Scientist: The target is an antiterminator Q family protein from Hafnia: MRDIQKVLDMWGAWVASDSNGVDWPRVAAGFKGITPPPRKSRQQCCDDDGIAIDTAVGRLKNHNYDSYELLILYYVLRVPFRKIGKMKHCSDTHICKRIQAAEGFIDGCLAMAGITLELDC

The starting nanobody, numbered sequentially rather than by an antibody scheme, is: QVQLQESGGGLVQPGGSLRLSCAASGDTRRIRIVGWYRQAPGHQRELVAVKVNEDLTIYTESVKGRFTISRDNARKMVYLQMNSLKPEDTAVYYCNAKVPLPSYGSGDLYDYWGQGTQVTVSS

Computed backbone of the complex, before any changes:
């Protein structure tokens, strides 16, 4: 059984961090998500895991853009459910349920593609 | 270290427009995410707009379709175009830049803030 919340938490850290596999110094035009060199600290998923999860998140983006925004707010920007609810004029319970559905979508994408992540071990 | 300086605030009538500017200086190459937040008296600071990457911009619901965040990397500027302004948009607006922390806990982001610029929408 995959812990999808752990998976997305580590993906969010990977997206936000300076270690998501884009080579220095290639970003001259601004922020393309990666600027600093990789870190060796915990919480980083490897680049292969990050790319696999990011592909599934891209499928969510095409399927339900609003759910994709919620994953970014919660897992990358670390905005708590209460504040997301204020932004969206929804209860925190409603936001929680929508994020759970998005988590299920990602988990389903990974399972359907037969993906085994390093972090699953 | 990053320094942010806002400008362009002022008094405007309902329905009017303002363009806020934010000049970034210092170690700007590490800025991952930029945004605008606002704080009205007696309220907590709230997110207005965040530009997460070239493809994703997130707005609080009350400003969608009226406000546009943009970024000029060459000039190290962040802008907020505010159209169709309403009295409820009255607040101090803060420029924000998020930089990755080299921490052991996670991909935490450190926030740099400007000093704020007052926007007042009143007849």
């Amino acid at each position: 059984m995959r812990d999808i919340q752990k998976v997305l938490d580590m993906w969010g850290a990977w997206v936000a961090s300076d270690s998501n596999g884009v080579d220095w110094p290639r970003v001259a035009a601004g922020f393309k998500g990666i600027t600093p060199p990789p870190r060796k600290s915990r919480q980083q998923c490897c680049d292969d895991d990050g790319i696999a999860i990011d592909t599934a998140v891209g499928r969510l983006k095409n399927h339900n853009y609003d759910s994709y925004e919620l994953l970014i707010l919660y897992y990358v920007l670390r905005v708590p459910f209460r504040k997301i609810g204020k932004m969206k004029h929804c209860s925190d319970t409603h936001i929680c349920k929508r994020i759970q559905a998005a988590e299920g979508f990602i988990d389903g994408c990974l399972a359907m593609a037969g993906i085994t992540l390093e972090l699953d071990c | 270290q990053v320094q942010l300086q806002e400008s362009g605030g002022g008094l405007v009538q309902p329905g009017g427009s303002l363009r806020l500017s934010c000049a970034a200086s210092g170690d700007t190459r590490r800025i991952r995410i930029v945004g605008w937040y606002r704080q009205a008296p007696g309220h907590q600071r709230e997110l207005v707009a965040v530009k997460v990457n070239e493809d994703l911009t997130i707005y609080t619901e009350s400003v969608k379709g009226r406000f546009t965040i943009s970024r000029d990397n060459a000039r190290k500027m962040v802008y907020l175009q505010m159209n169709s302004l309403k009295p409820e948009d009255t607040a101090v607006y803060y420029c924000n830049a998020k930089v990755p922390l080299p921490s052991y806990g996670s991909g935490d982001l450190y926030d740099y803030w400007g000093q704020g610029t007052q926007v007042t929408v009143s007849s």

Colleague: All structures and outcomes here are computed predictions, not measurements.

Scientist: Take tryptophan in place of the binder's Ile58 and arginine in place of Gly107. Ile58, in CDR2, packs against target Ile72 and Leu73; Gly107, in CDR3, grazes target Ala13, Ala16 and Ser17. Does this mutant gain affinity?

Colleague: No, predicted affinity falls sharply, and no reliable pose emerges. Either larger side chain might crowd the interface.

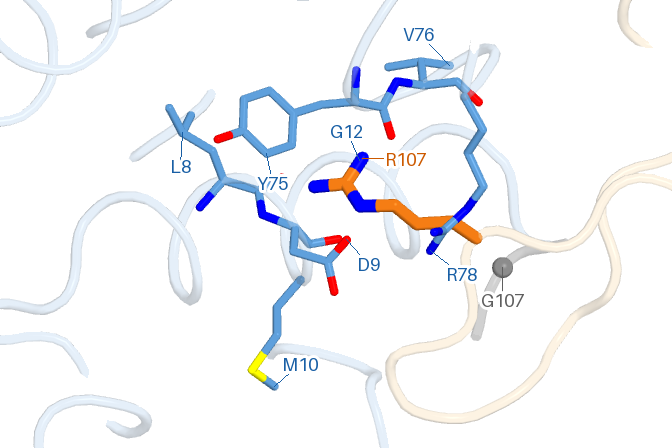
Arginine in place of Gly107, overlaid on the earlier pose near target Tyr75, Val76 and Arg78, with old residue gray, new orange and target blue. Only one of the repeated predictions is pictured each time, with dashes for its possible hydrogen bonds; some don't hold up in repeat predictions, and the text doesn't count them.

Scientist: Is glutamine in place of Leu101 favourable? That CDR3 leucine has no steady target contact.

Colleague: It is predicted to be neutral. The pose shifts, but glutamine finds no lasting partner either, which may explain the tolerance.

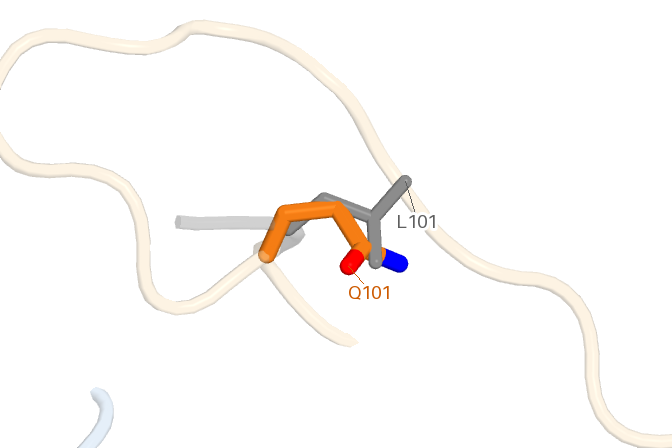
Glutamine in place of Leu101, with no target residue close enough to draw.

Scientist: I only want improved binding. Does glutamate in place of Tyr104, which packs against target Ser41 from CDR3, qualify?

Colleague: It doesn't; predicted binding is flat. In a shifted pose, glutamate brushes target Arg26 and binder Asp108 gains a salt bridge to target Arg39, perhaps offsetting the lost packing.

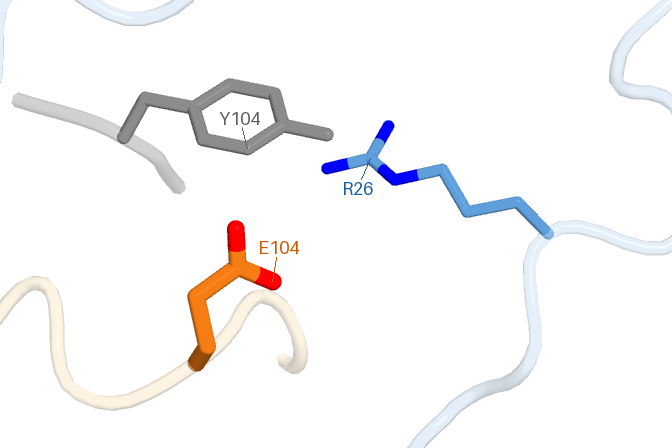
Glutamate in place of Tyr104, near target Arg26.

Scientist: How do lysine in place of Glu54 and glycine in place of Asp108 affect the bound state? Glu54, in CDR2, has no steady contact; Asp108, in CDR3, forms a salt bridge with target Arg78.

Colleague: The modelled complex is greatly destabilised, with no dependable pose. Removing the salt bridge is a plausible cause, though the lysine may contribute.

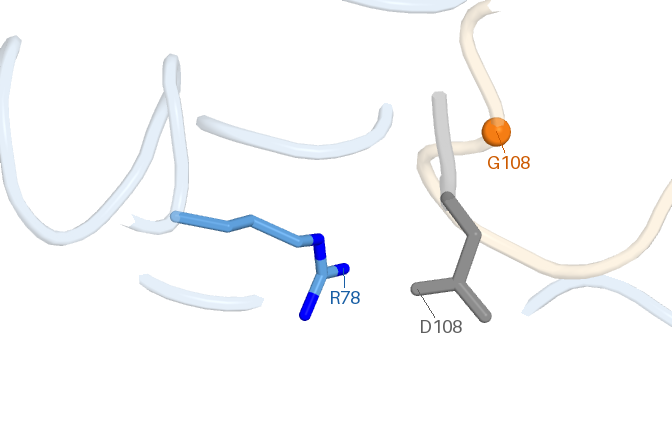
Glycine in place of Asp108, near target Arg78.

Scientist: Does isoleucine in place of Gly107 alone, where the binder skims target Ala13, Ala16 and Ser17, raise affinity?

Colleague: No, it lowers predicted affinity and leaves the pose uncertain. A branched side chain probably lacks room against that helix, or restricts a backbone that needs glycine's freedom.

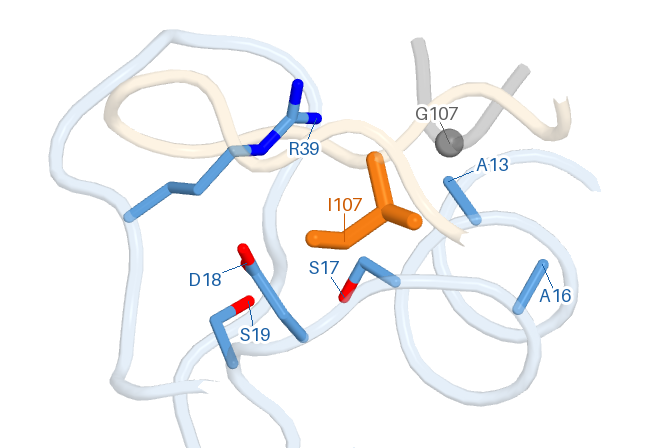
Isoleucine in place of Gly107, overlaid on the earlier pose near target Ala13, Ala16 and Ser17.

Scientist: Are phenylalanine in place of Asn53, in CDR2, and proline in place of Gly105, in CDR3, favourable? Neither original residue holds a target contact.

Colleague: Yes, the prediction is strongly favourable, and this mutant becomes the incumbent. The pose shifts: Phe53 packs against target Val15 and Ile72, Pro105's backbone hydrogen-bonds to target Gln44, and binder Asp55 gains a salt bridge to target Lys61. The ring may cover a hydrophobic patch while proline stiffens the loop, but their contributions can't be separated.

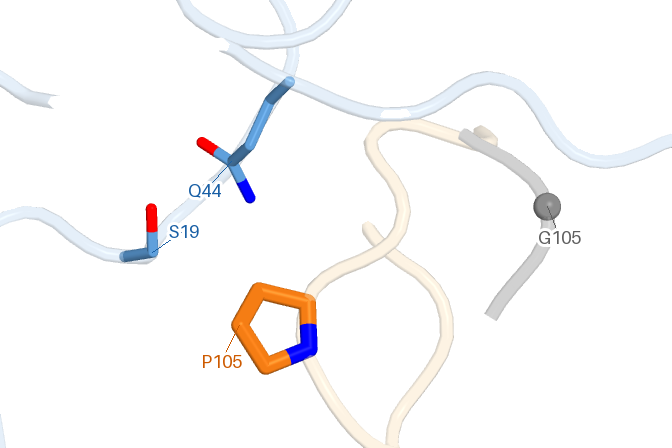
Proline in place of Gly105, near target Ser19 and Gln44.

Scientist: Does tyrosine in place of both Asp55 and Asp108 qualify as an improvement? They pair with target Lys61 and Arg78 respectively, and Asp108 also packs against and hydrogen-bonds to target Ser41.

Colleague: It doesn't; predicted binding drops steeply, without a credible pose. Neutral rings cannot make those salt bridges, and either loss could matter.

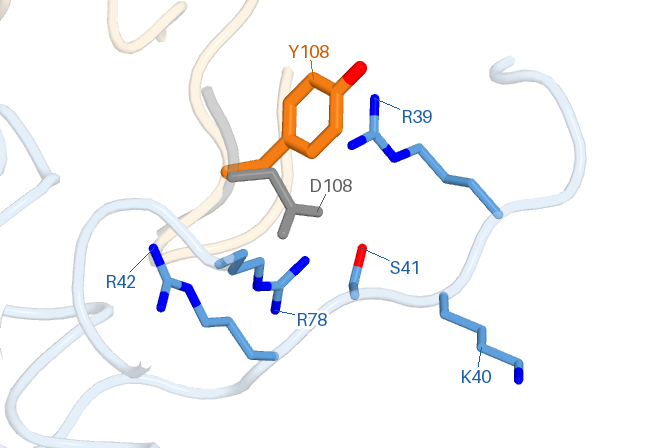
Tyrosine in place of Asp108, overlaid on the earlier pose near target Ser41 and Arg78.

Scientist: What does proline in place of Leu109, a CDR3 residue resting on target Ala16, do to the bound state?

Colleague: It is predicted to be severely destabilised, with no trustworthy pose. Proline probably sacrifices leucine's hydrophobic reach and may distort the loop beside Asp108.

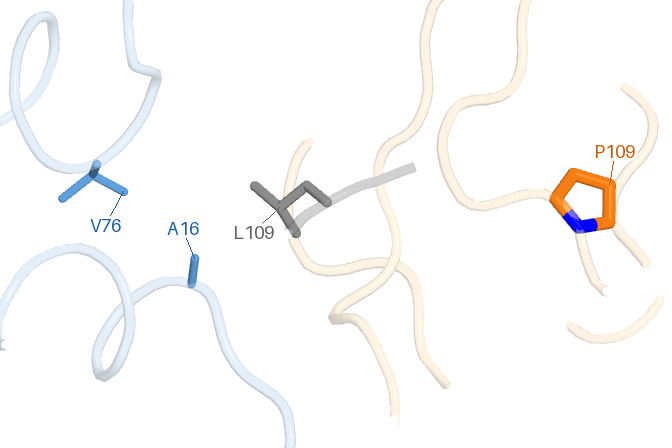
Proline in place of Leu109, overlaid on the earlier pose near target Ala16 and Val76.

Scientist: Is lysine in place of Ile58 a gain in affinity? The isoleucine now lies against target Glu69, Ile72 and Leu73.

Colleague: No, computed affinity is much lower, and the pose is unresolved. Despite the nearby glutamate, the site probably needs a compact hydrophobic residue, which would also fit the earlier tryptophan mutant.

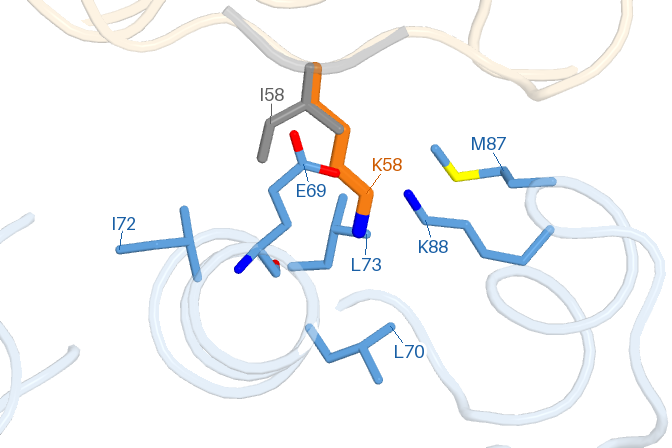
Lysine in place of Ile58, overlaid on the earlier pose near target Glu69, Ile72 and Leu73.

Scientist: Is serine in place of Thr57 favourable? That CDR2 threonine only grazes target Glu69.

Colleague: Yes, favourable in the prediction, so it joins the incumbent. Serine grazes the same residue, and binder Pro105 loses its hydrogen bond to target Gln44. The contacts don't explain the gain.

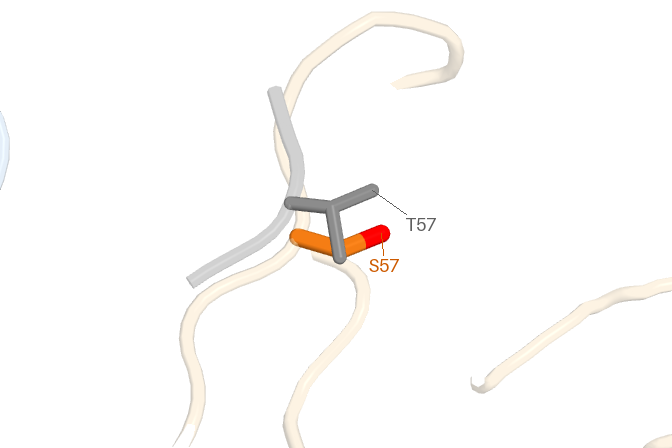
Serine in place of Thr57, with no target residue close enough to draw.

Scientist: Consider glutamate in place of Ile33 with valine in place of Gly107. Ile33, in CDR1, packs against target Leu77; Gly107 brushes target Ala13, Ala16 and Arg42. Does this pair make the cut?

Colleague: It doesn't; predicted binding is far weaker, with no convincing pose. Charge against a leucine is probably costly, and valine may cause the same trouble as isoleucine at 107.

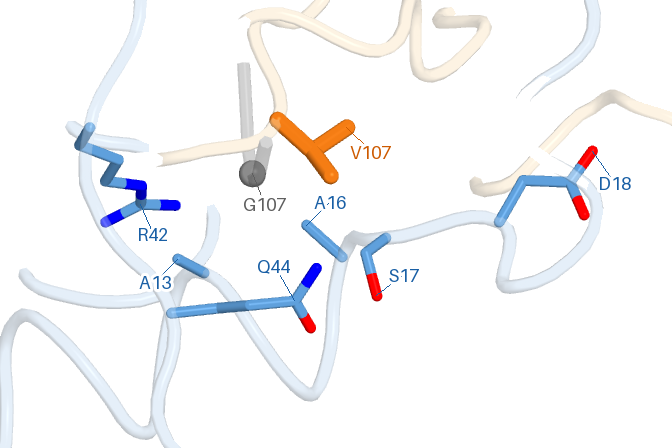
Valine in place of Gly107, overlaid on the earlier pose near target Ala13, Ala16 and Arg42.

Scientist: How does tyrosine in place of Ser106 affect the bound state? That CDR3 serine makes a backbone hydrogen bond to target Gln44.

Colleague: The modelled complex is stabilised, making this the incumbent. Tyrosine keeps the bond and packs against target Pro37, Ser41 and Gln43. Binder Tyr104 now packs against target Gln44, while Pro105 and Gly107 bond backbone to backbone with target Gln44 and Arg42 respectively. The ring seems to help fasten the two loops together.

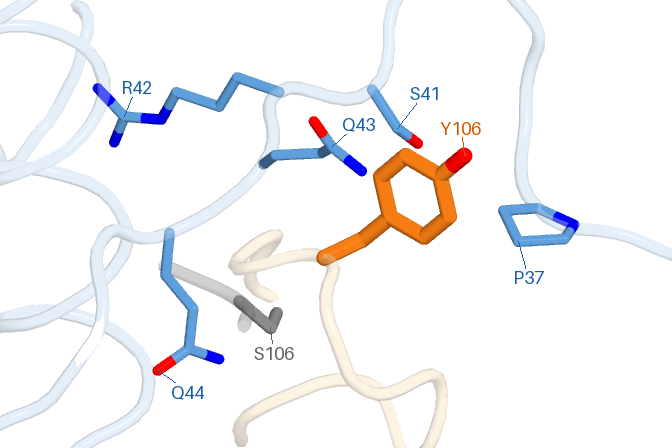
Tyrosine in place of Ser106, near target Pro37, Ser41, Gln43 and Gln44.

Scientist: Do glutamate in place of Asp55 and phenylalanine in place of Tyr106 increase affinity? Asp55 pairs with target Lys61, and Tyr106 has the contacts you just described.

Colleague: No, predicted affinity falls a long way. Glu55 keeps the salt bridge, but the pose shifts and Phe106 lies against target Ala13, Ser17 and Gln44. Binder Arg32 gains a backbone partner in target Ala16, while Pro100 loses target Ser17, and Tyr104 and Pro105 lose target Gln44. The missing hydroxyl or the longer acid could be responsible.

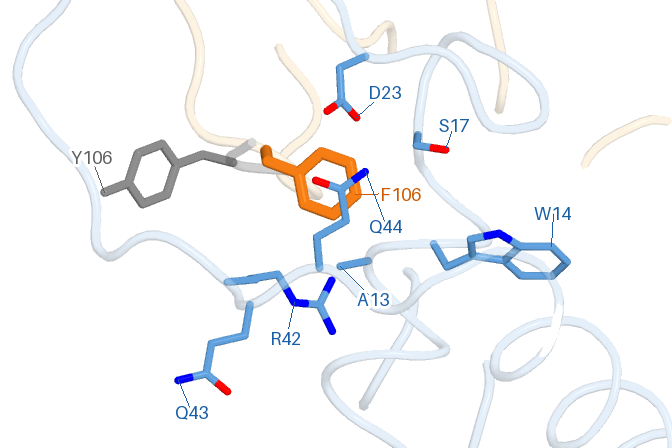
Phenylalanine in place of Tyr106, near target Ala13, Ser17 and Gln44.

Scientist: Are aspartate in place of Ser57 and proline in place of Gly107 favourable? Ser57 skims target Glu69, and Gly107 bonds to target Arg42's backbone.

Colleague: No, they are predicted to be very unfavourable. In a shifted pose, Asp57 has no steady contact and Pro107 packs against target Ala13 and Gln43. Binder Tyr106 reaches target Met10, but Tyr104 and Pro105 again lose target Gln44, and Glu61 stops packing against target Lys88. Proline may disrupt the backbone pairing, and target Glu69 may repel the aspartate.

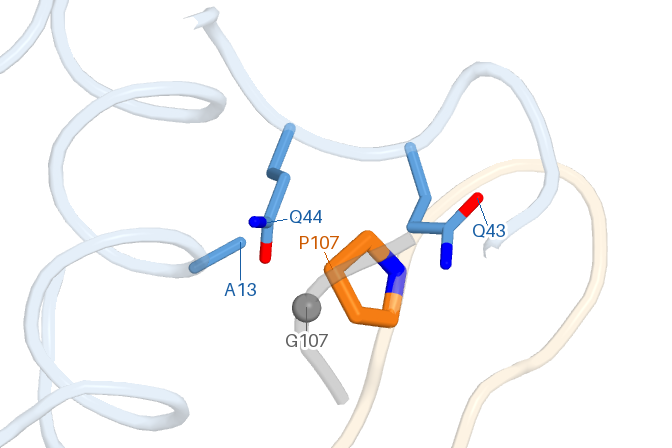
Proline in place of Gly107, near target Ala13, Gln43 and Gln44.

Scientist: Does aspartate in place of Tyr59 qualify as better? That CDR2 tyrosine lightly touches target Met87 and Lys88.

Colleague: It doesn't; predicted binding goes down. Aspartate touches the same residues just as lightly, so the contacts leave the loss unexplained.

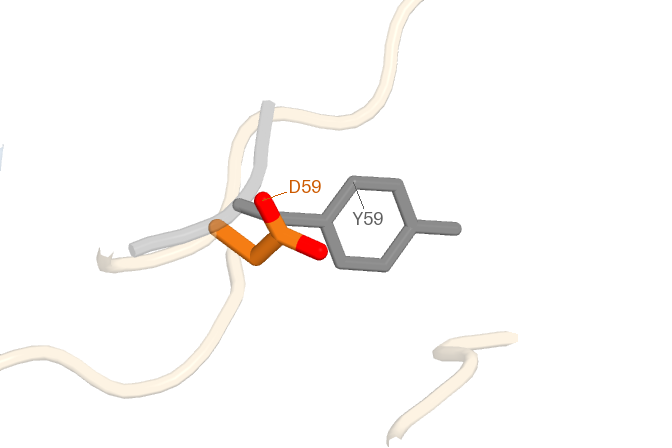
Aspartate in place of Tyr59, with no target residue close enough to draw.

Scientist: Which design comes out best?

Colleague: The incumbent carrying Phe53, Ser57, Pro105 and Tyr106, whose interface is confidently modelled and whose predicted binding far exceeds the start's: QVQLQESGGGLVQPGGSLRLSCAASGDTRRIRIVGWYRQAPGHQRELVAVKVFEDLSIYTESVKGRFTISRDNARKMVYLQMNSLKPEDTAVYYCNAKVPLPSYPYGDLYDYWGQGTQVTVSS

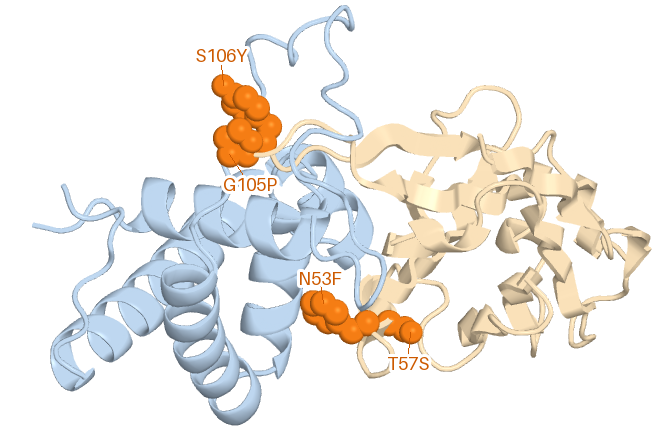
The final complex, target pale blue and binder pale orange, with changed side chains as orange spheres.

Scientist: What does this target want from a binder?

Colleague: The predictions favour hydrophobic cover for its helices: binder Ile33 and Val50 on target Leu77; Val52, Phe53, Leu56 and Ile58 around target Ile72; and Leu109 on target Ala16. They favour aspartates at binder 55 and 108, facing target Lys61 and Arg78, and a CDR3 with Pro105, Tyr106 and Gly107 pairing with the target loop from Ser41 to Gln44. Serine at 57 and tyrosine at 59 are preferred for unclear reasons.

They disfavour lysine at 58, proline at 109 and isoleucine at 107. Paired changes also caution against other side chains at 107, charge at 33 and removing either aspartate.